The target is a GSKIP domain-containing protein from Schizosaccharomyces.

Target sequence: MSNQQYQIELENAYCEFRNGLKEMSKKEDYLKVVTNEQVEATLAWENGEWVWEEQQGEGEEVELKKRFPTCESALLTMSPSFQRWFHNQLASRLSSLAQ

Starting nanobody binder (numbered sequentially along the chain): DVQLVESGGGLVQAGGSLRLSCAASGFDEGNPFLYWGRQAPGKGREWVSGIIVVYNSTAYASSVKGRFTISRDNAKNTLYLQMNNLKPEDTALYYCVKVDLNSSSSSSPLALLIYWGQGTQVTVSS

In silico complex, binder last:
């Protein structure tokens, strides 16, 4: 389904968050991500929600799909390294607003 | 309306301790992004510490690591900063900050709403 809003959501998330991940690739209908914890997953925007779906890793079973209200809430929940990166981004913005 | 009220500042000798509190009101659940900042006389604002509440994820500026501890009491919706081994360089107006990220359901996640408290003065004498 081609939806201009869908593509805008994917592009915004890619531009905002790619530097907090080991890899992030924008595909036609989803984002492919690899966290610094080596978790491989996809993020898709469906009906106003972000759907996180993990690629199954060796020896670990994870939930097939998880839903989040925002892209950053998915990344913050699923990646401790992204949490640290996100703190640094906000810290930088707060310091620049100081003057 | 979001309101942030800091308390616990004061005068303390170098090496001493203080605990700052920030009472938050005007929202229904814990803000996931809470911060302490400070502003020393004649300087710009400096980020001190932050917590992403739902993940209990904390971070600290290098100048305060190991001396300051951020925490939150979810039941009281209160943010704390425990400051130990205080130095004269820690003298500043300390303020809490709430950051709301705009909903990204229809547009950009870039917009930040930043709410500042009025601050509480910490003065560390040598």
């Amino acid at each position: 389904m081609s939806n201009q809003q869908y593509q805008i959501e994917l592009e915004n998330a890619y531009c905002e968050f790619r530097n907090g991940l080991k890899e992030m690739s924008k595909k036609e209908d989803y984002l492919k991500v690899v966290t610094n914890e080596q978790v491989e997953a996809t993020l898709a925007w469906e009906n106003g929600e972000w759907v996180w779906e993990e690629q199954q890793g060796e020896g670990e079973e994870v939930e097939l799909k998880k839903r989040f209200p925002t892209c950053e809430s998915a990344l913050l929940t699923m990646s401790p390294s992204f949490q640290r990166w996100f703190h640094n981004q906000l810290a930088s913005r707060l310091s620049s607003l100081a003057q | 309306d979001v309101q942030l009220v800091e308390s616990g500042g004061g005068l303390v000798q170098a090496g001493g301790s203080l605990r700052l509190s920030c009472a938050a009101s005007g929202f229904d659940e814990g803000n996931p992004f809470l911060y302490w900042g400070r502003q020393a006389p004649g300087k710009g604002r400096e980020w001190v510490s932050g917590i992403i509440v739902v993940y209990n994820s904390t971070a600290y500026a290098s100048s305060v690591k190991g001396r300051f501890t951020i925490s939150r009491d979810n039941a009281k919706n209160t943010l704390y900063l425990q400051m130990n081994n205080l130095k004269p360089e820690d003298t500043a107006l300390y303020y809490c900050v709430k950051v709301d990220l705009n909903s990204s359901s229809s547009s950009s996640p870039l917009a930040l709403l930043i709410y500042w408290g009025q601050g509480t003065q910490v003065t560390v004498s040598s």

No binding was measured; every structure and outcome here is a computer prediction.

## Mutant 1: position 52

Q: What follows from changing the binder's isoleucine 52 to leucine in CDR2?

A: The replacement is predicted to weaken binding. Ile52 rests against the target's His87, whereas the leucine mutant cannot be placed reliably. The side chains are equal in size but branch differently, so shape may matter here.

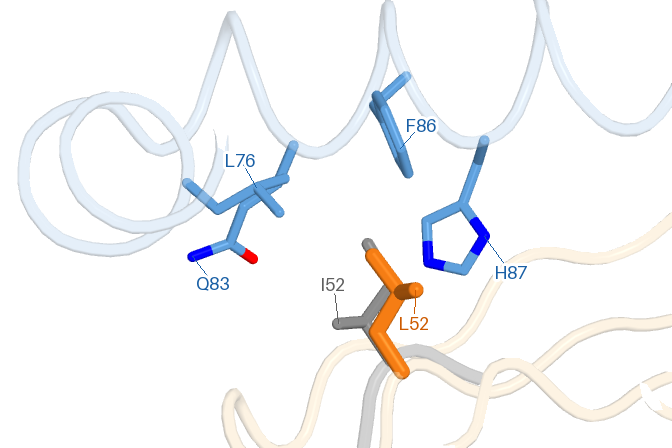
Isoleucine 52 to leucine near the target's Leu76, Phe86 and His87, with the old side chain gray, the new one orange and target residues blue. Each close-up shows one of several predicted models, with close polar atoms joined by dashes; a bond that most other predictions lack is treated as absent in the text.

## Mutant 2: position 55

Q: How does the binder fare on changing tyrosine 55 to arginine, also in CDR2?

A: This is predicted to diminish binding. Tyr55 lies against the target's Leu76, Thr77 and Gln83, and hydrogen bonds to Thr77 and the Ser73 backbone. Arginine yields no dependable model, perhaps because its charge suits this partly nonpolar patch poorly.

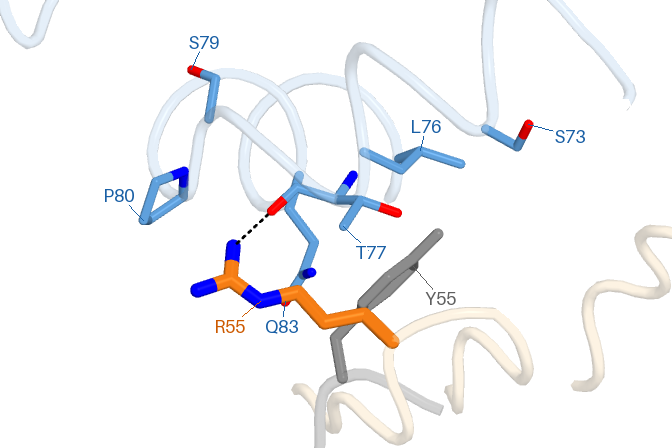
Tyrosine 55 to arginine, with the target's Ser73, Leu76, Thr77 and Gln83.

## Mutant 3: positions 55 and 59

Q: What if CDR2 takes two replacements, tyrosine 55 to phenylalanine and alanine 59 to leucine?

A: Predicted binding is about the same, and neither is kept. Phe55 lacks the hydroxyl, loses the hydrogen bonds and retains only the target's Thr77. Leu59 adds the target's Gln83 to alanine's contact with His87, whose hydrogen bonding passes from the binder's Ser57 to its Tyr35. Gains and losses may cancel.

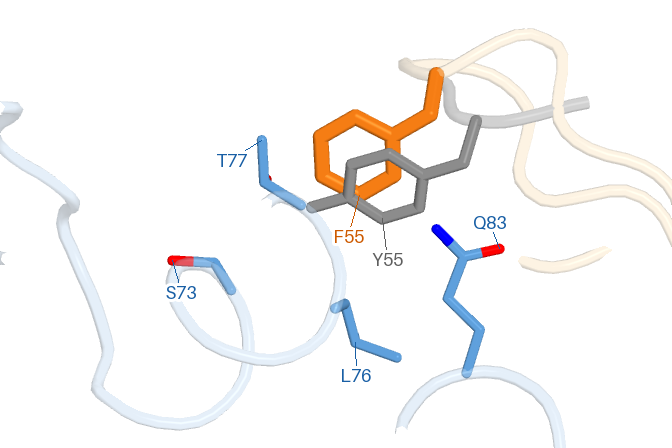
Tyrosine 55 to phenylalanine, with the target's Ser73, Leu76, Thr77 and Gln83.

## Mutant 4: position 55

Q: What does changing the binder's tyrosine 55 to leucine do?

A: It is predicted to leave binding essentially unchanged, so tyrosine stays. Leu55 touches only the target's Leu76, which the binder's Ile52 now reaches too. Tyrosine's ring and hydrogen bonds appear dispensable when nonpolar contact remains.

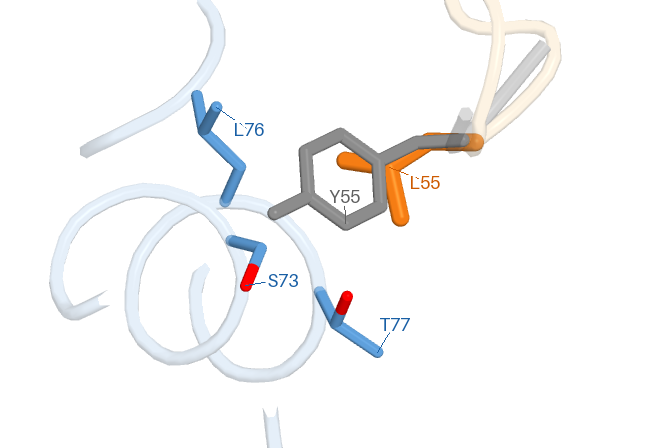
Tyrosine 55 to leucine near the target's Ser73, Leu76 and Thr77, with the old binder overlaid on the new pose.

## Mutant 5: position 33

Q: In CDR1, what is the effect of changing phenylalanine 33 to leucine?

A: The change is predicted to weaken binding. Phe33 sits against the target's hydrophobic Leu76, Phe86 and Leu90. With leucine the binder's placement is uncertain; a smaller side chain without a flat ring may cover this surface less well.

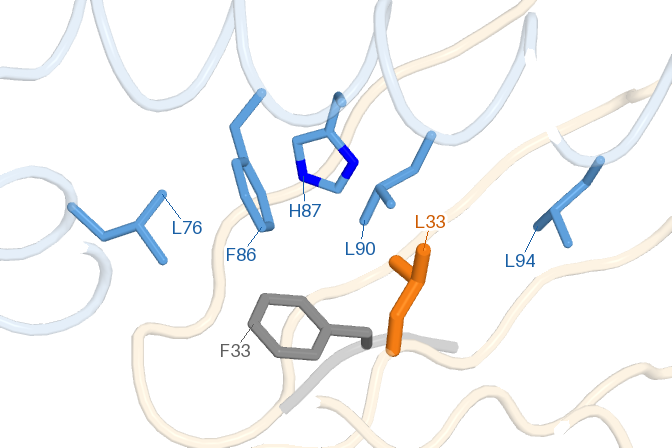
Phenylalanine 33 to leucine, with the target's Leu76, Phe86 and Leu90.

## Mutant 6: position 55

Q: What happens on changing the binder's tyrosine 55 to valine?

A: Valine is predicted to strengthen binding, making this the best design so far. Val55 gives up the hydrogen bonds yet still meets the target's Leu76, Thr77 and Gln83, while the binder's Ile52 gains Leu76. A compact nonpolar group seems to fit this helical surface, keeping contacts that phenylalanine and leucine only partly preserve.

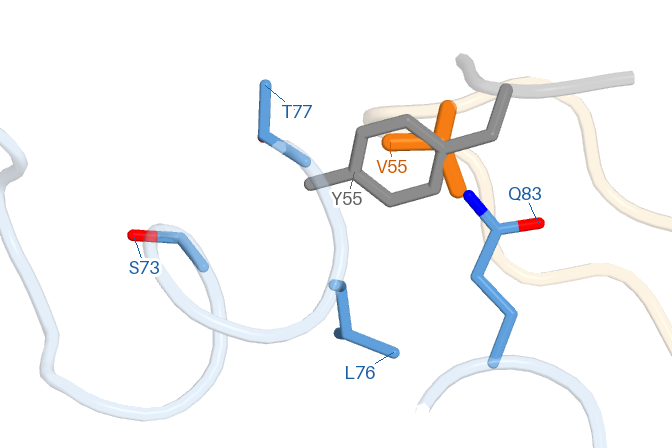
Tyrosine 55 to valine, with the target's Ser73, Leu76, Thr77 and Gln83.

## Mutant 7: positions 52 and 107

Q: With Val55 in place, what comes of changing isoleucine 52 to leucine and, in CDR3, serine 107 to leucine?

A: Together they are predicted to diminish binding. Leu52 meets the same target residues as isoleucine (Leu76, Phe86 and His87), and neither residue at 107 engages the target consistently. The contacts do not explain the decline.

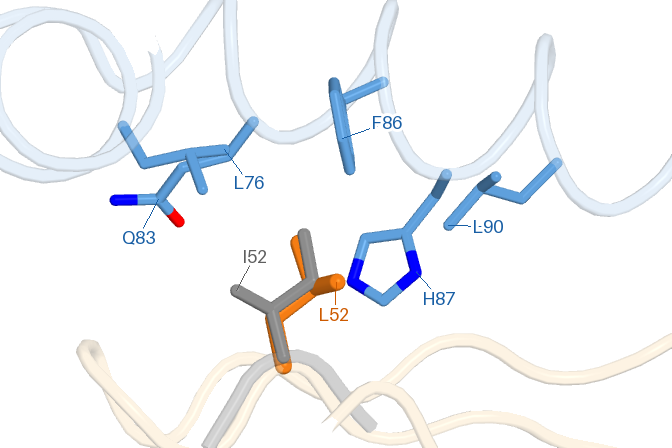
Isoleucine 52 to leucine, with the target's Leu76, Phe86 and His87.

## Mutant 8: position 110

Q: How does changing leucine 110 to aspartate in CDR3 play out?

A: It is predicted to weaken binding. Leu110 leans on the target's Glu16, while Asp110 finds no lasting partner. Aspartate is shorter and shares glutamate's negative charge, so lost packing and repulsion could both contribute.

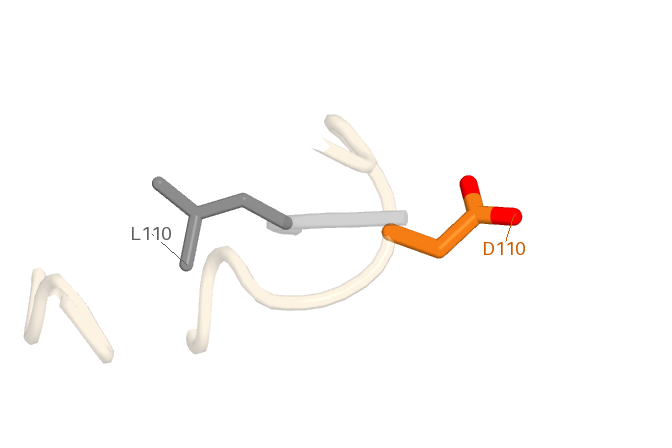
Leucine 110 to aspartate, with the old binder overlaid on the new pose and no target residue near enough to draw.

## Mutant 9: position 55

Q: What results from changing the binder's valine 55 to threonine?

A: Threonine is predicted to weaken binding sharply. Valine's fit against the target's Leu76, Thr77 and Gln83 gives way to an unreliable pose. Threonine has nearly the same shape, with a hydroxyl replacing a methyl, which suggests that this spot needs a nonpolar surface close to the binder's backbone.

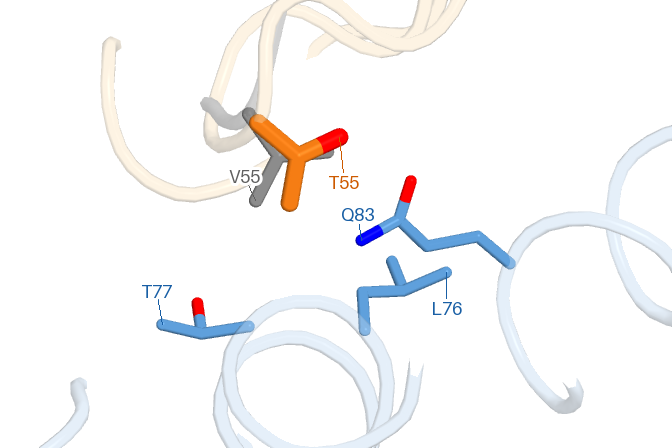
Valine 55 to threonine, with the target's Leu76, Thr77 and Gln83.

## Mutant 10: positions 52 and 103

Q: What about changing isoleucine 52 to leucine together with serine 103 to asparagine in CDR3?

A: No clear change in binding is predicted, and neither is adopted. Leu52 keeps the target's Phe86 and His87 but trades Leu76 for Gln83. Asn103, like serine, only grazes the target's Glu9, and the binder's Val97 loses the target's Leu94. Leucine at 52 is thus tolerated in this combination, for reasons the contacts leave unclear.

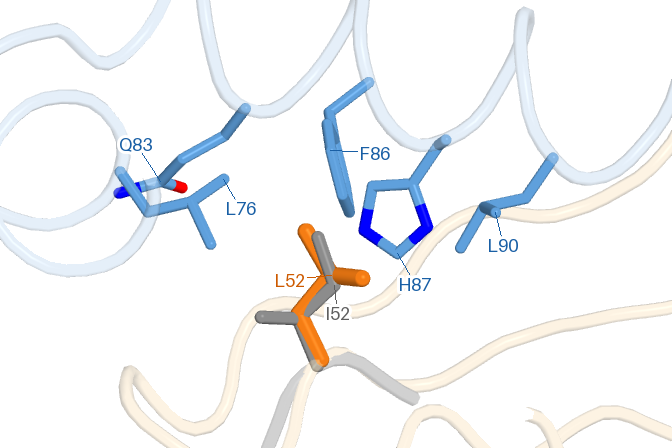
Isoleucine 52 to leucine, with the target's Leu76, Gln83, Phe86 and His87.

## Mutant 11: positions 50 and 101

Q: How does the binder respond to changing glycine 50 to glutamine in CDR2 and leucine 101 to phenylalanine in CDR3?

A: The pair is predicted to diminish binding. Where glycine hardly reaches the target's His87, Gln50 packs against it and hydrogen bonds to its side chain and backbone. Phe101 keeps the target's Phe17 and Phe86 but loses Glu72. Either larger residue might crowd the interface; added hydrogen bonds do not guarantee a gain.

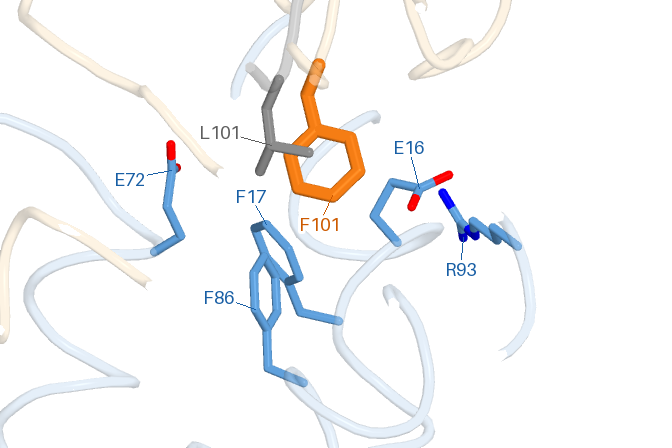
Leucine 101 to phenylalanine, with the target's Phe17, Glu72 and Phe86.

## Mutant 12: positions 105 and 109

Q: Within CDR3, what follows from changing serine 105 to glycine and proline 109 to phenylalanine?

A: This mutant is predicted to boost binding and becomes the best design so far. Neither old residue holds a steady contact in the Val55 design. Gly105 merely brushes the target's Glu9, but Phe109 nestles among the target's Glu16, Phe17, Phe86, Gln89 and Leu90, and its backbone hydrogen bonds to Glu16. The ring probably helps by covering hydrophobic surface, though glycine's flexibility may also contribute.

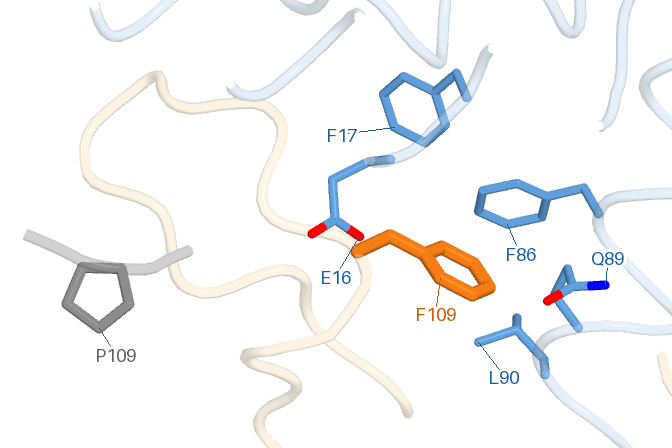
Proline 109 to phenylalanine among the target's Glu16, Phe17, Phe86, Gln89 and Leu90, with the old binder overlaid on the new pose.

## Mutant 13: positions 33 and 35

Q: What if CDR1 changes phenylalanine 33 to tyrosine and tyrosine 35 to glycine?

A: The combination is predicted to strengthen binding, and both join the best design so far. Tyr33 keeps the target's Leu90, leaves Leu76 and Phe86, and gains packing and a hydrogen bond with His87. Gly35 abandons tyrosine's contacts with the target's Leu90 and Leu94.

In the binder's framework, Arg45 loses the target's Ala98, while Trp47 gains Leu94 and a backbone hydrogen bond to Ser95. Removing bulk at 35 may let Trp47 settle closer, but the replacements' effects cannot be separated.

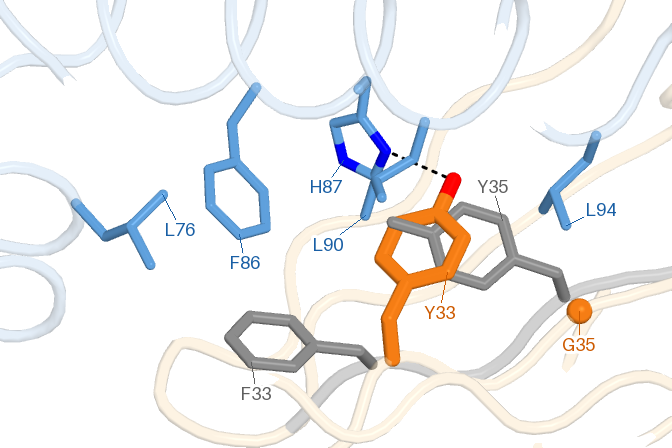
Phenylalanine 33 to tyrosine and tyrosine 35 to glycine, with the target's His87, Leu90 and Leu94.

## Mutant 14: positions 52 and 59

Q: In CDR2, what comes of changing isoleucine 52 to tryptophan and alanine 59 to histidine?

A: These are predicted to diminish binding greatly. Trp52 newly reaches the target's Leu90 and hydrogen bonds to the Gln83 backbone, while His59 extends beyond His87 to Gln83 and Arg84. However, the binder's Val55 loses the target's Leu76, and backbone hydrogen bonds vanish from its Trp47 to Ser95 and its Ser57 to His87. The added bulk may push neighbors out of place.

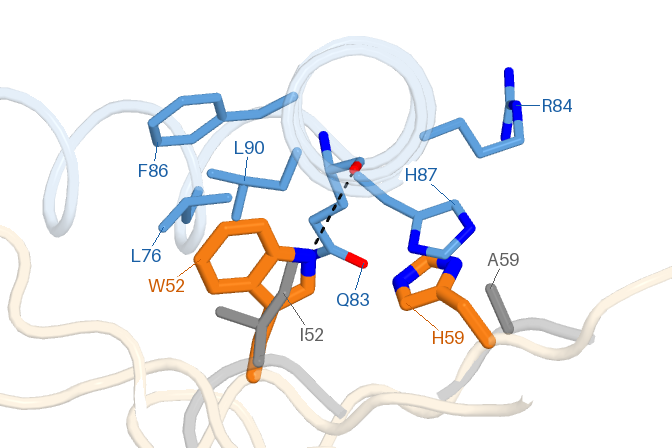
Isoleucine 52 to tryptophan and alanine 59 to histidine, with the target's Leu76, Gln83, Arg84 and His87.

## Mutant 15: positions 59 and 106

Q: What is the effect of changing alanine 59 to glycine and, in CDR3, serine 106 to threonine?

A: Predicted binding holds roughly steady, and neither is retained. Without alanine's methyl, Gly59 only skims the target's His87. Thr106 loses serine's faint contact with the target's Glu9. Both contacts seem to matter little.

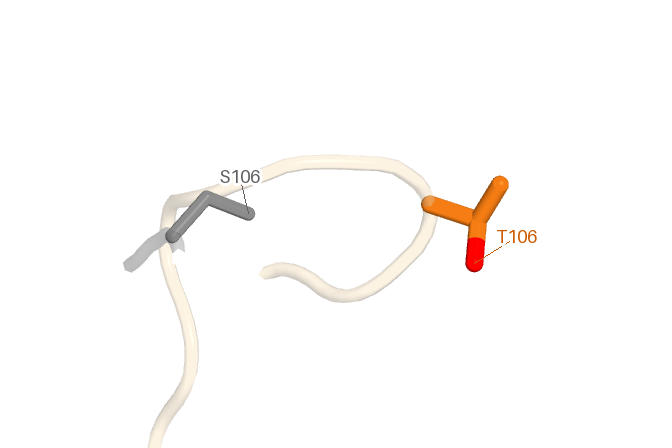
Serine 106 to threonine, with the old binder overlaid on the new pose and no target residue within drawing range.

## Mutant 16: positions 102 and 112

Q: How does CDR3 take changing asparagine 102 to phenylalanine and leucine 112 to tryptophan?

A: The pair is predicted to make little difference to binding and is not carried forward. Phe102 drops asparagine's slight contact with the target's Glu72. Leu112 only brushes the target's Leu90 and Arg93, whereas Trp112 packs against these, Glu16, Phe86 and Gln89, and hydrogen bonds to Glu16. Losses may offset this: the binder's Tyr33 and Phe109 lose their hydrogen bonds, and its Val55 leaves the target's Leu76.

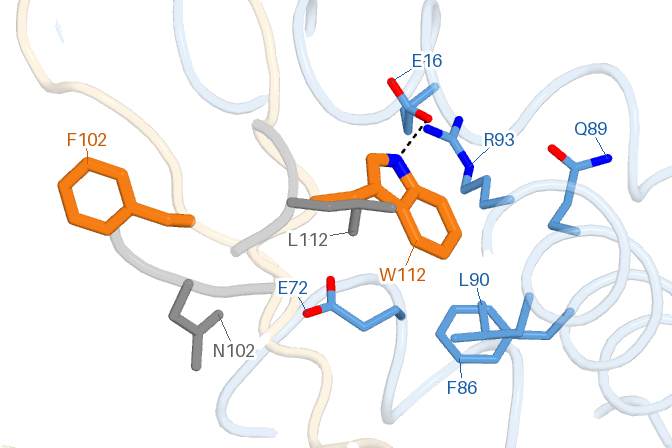
Leucine 112 to tryptophan and asparagine 102 to phenylalanine, with the target's Glu16, Glu72, Phe86, Leu90 and Arg93.

## Mutant 17: positions 33 and 108

Q: What happens on changing tyrosine 33 to methionine in CDR1 and serine 108 to aspartate in CDR3?

A: This mutant is predicted to weaken binding. Met33 touches the target's Phe86, His87 and Leu90 but lacks tyrosine's hydrogen bond to His87. Asp108 loses serine's hydrogen bond to the target's Glu16, possibly through charge repulsion. The binder shifts, making some new contacts but breaking the backbone hydrogen bonds of its Trp47 and Phe109. Either replacement could be responsible.

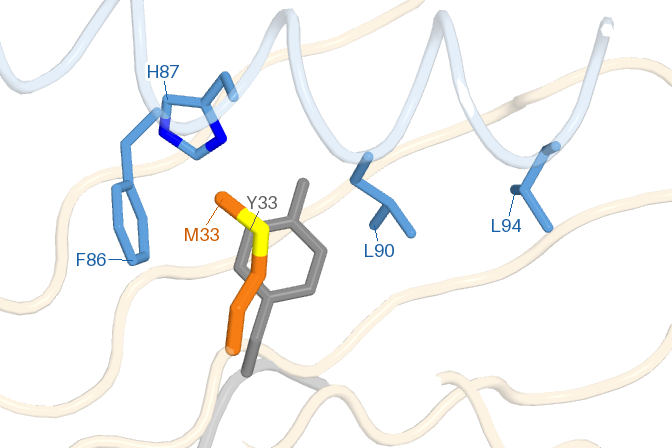
Tyrosine 33 to methionine, with the target's Phe86, His87 and Leu90.

## Mutant 18: positions 55 and 109

Q: What results from changing the binder's valine 55 to glycine and phenylalanine 109 to aspartate?

A: Together they are predicted to weaken binding severely. Gly55 has no side chain for the target's Leu76, Thr77 and Gln83. Asp109 gives up the target's Phe86, Gln89 and Leu90 and the hydrogen bond to Glu16, making only glancing contact with Glu16 and Arg93. Stripping nonpolar cover from both sites probably explains the drop.

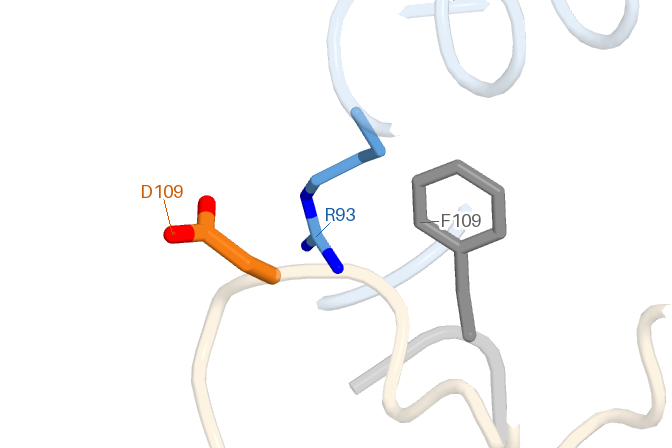
Phenylalanine 109 to aspartate near the target's Arg93, with the old binder overlaid on the new pose.

## What the target wants

The best design overall is mutant 13, which carries Tyr33, Gly35, Val55, Gly105 and Phe109. It is predicted to bind far more strongly than the starting nanobody, with a confidently modelled interface.

Final sequence: DVQLVESGGGLVQAGGSLRLSCAASGFDEGNPYLGWGRQAPGKGREWVSGIIVVVNSTAYASSVKGRFTISRDNAKNTLYLQMNNLKPEDTALYYCVKVDLNSSGSSSFLALLIYWGQGTQVTVSS

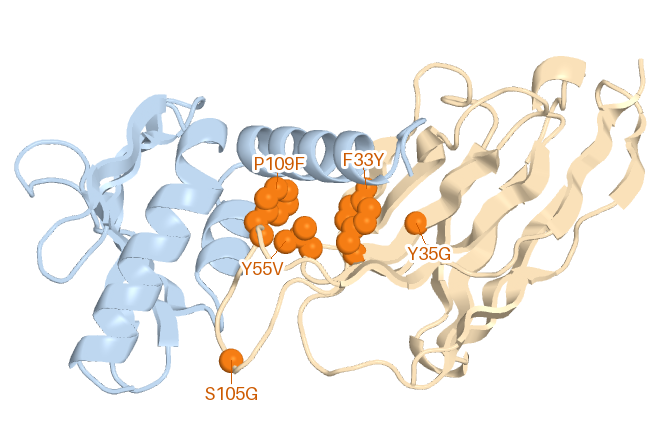
The final complex, with the target pale blue, the binder pale orange and side chains that differ from the start as orange spheres.

The predictions favor nonpolar cover over the target's helical Leu76, Phe86, Leu90 and Leu94, supported by hydrogen bonds to Glu16, Gln83 and His87. In CDR2, they favor compact, hydrophobic valine at 55, isoleucine at 52, and Ser57's hydrogen bonds to the target's Gln83 and His87. In CDR1, they favor an aromatic ring at 33, best as tyrosine paired with glycine at 35.

In CDR3, the preferred design sets phenylalanine at 109 against the target's Phe86 and Leu90, with Ser108 and Leu110 beside its Glu16. The binder's Trp47, Val97, Val99, Ile114 and Trp116 surround the target's Leu94, though none was varied.

The predictions argue against arginine or threonine at 55, leucine or methionine at 33, aspartate near the target's Glu16, and large rings at both 52 and 59. Some of these were tested only in pairs, so their individual costs are uncertain. Extra contacts bring no predicted benefit here when they displace established ones.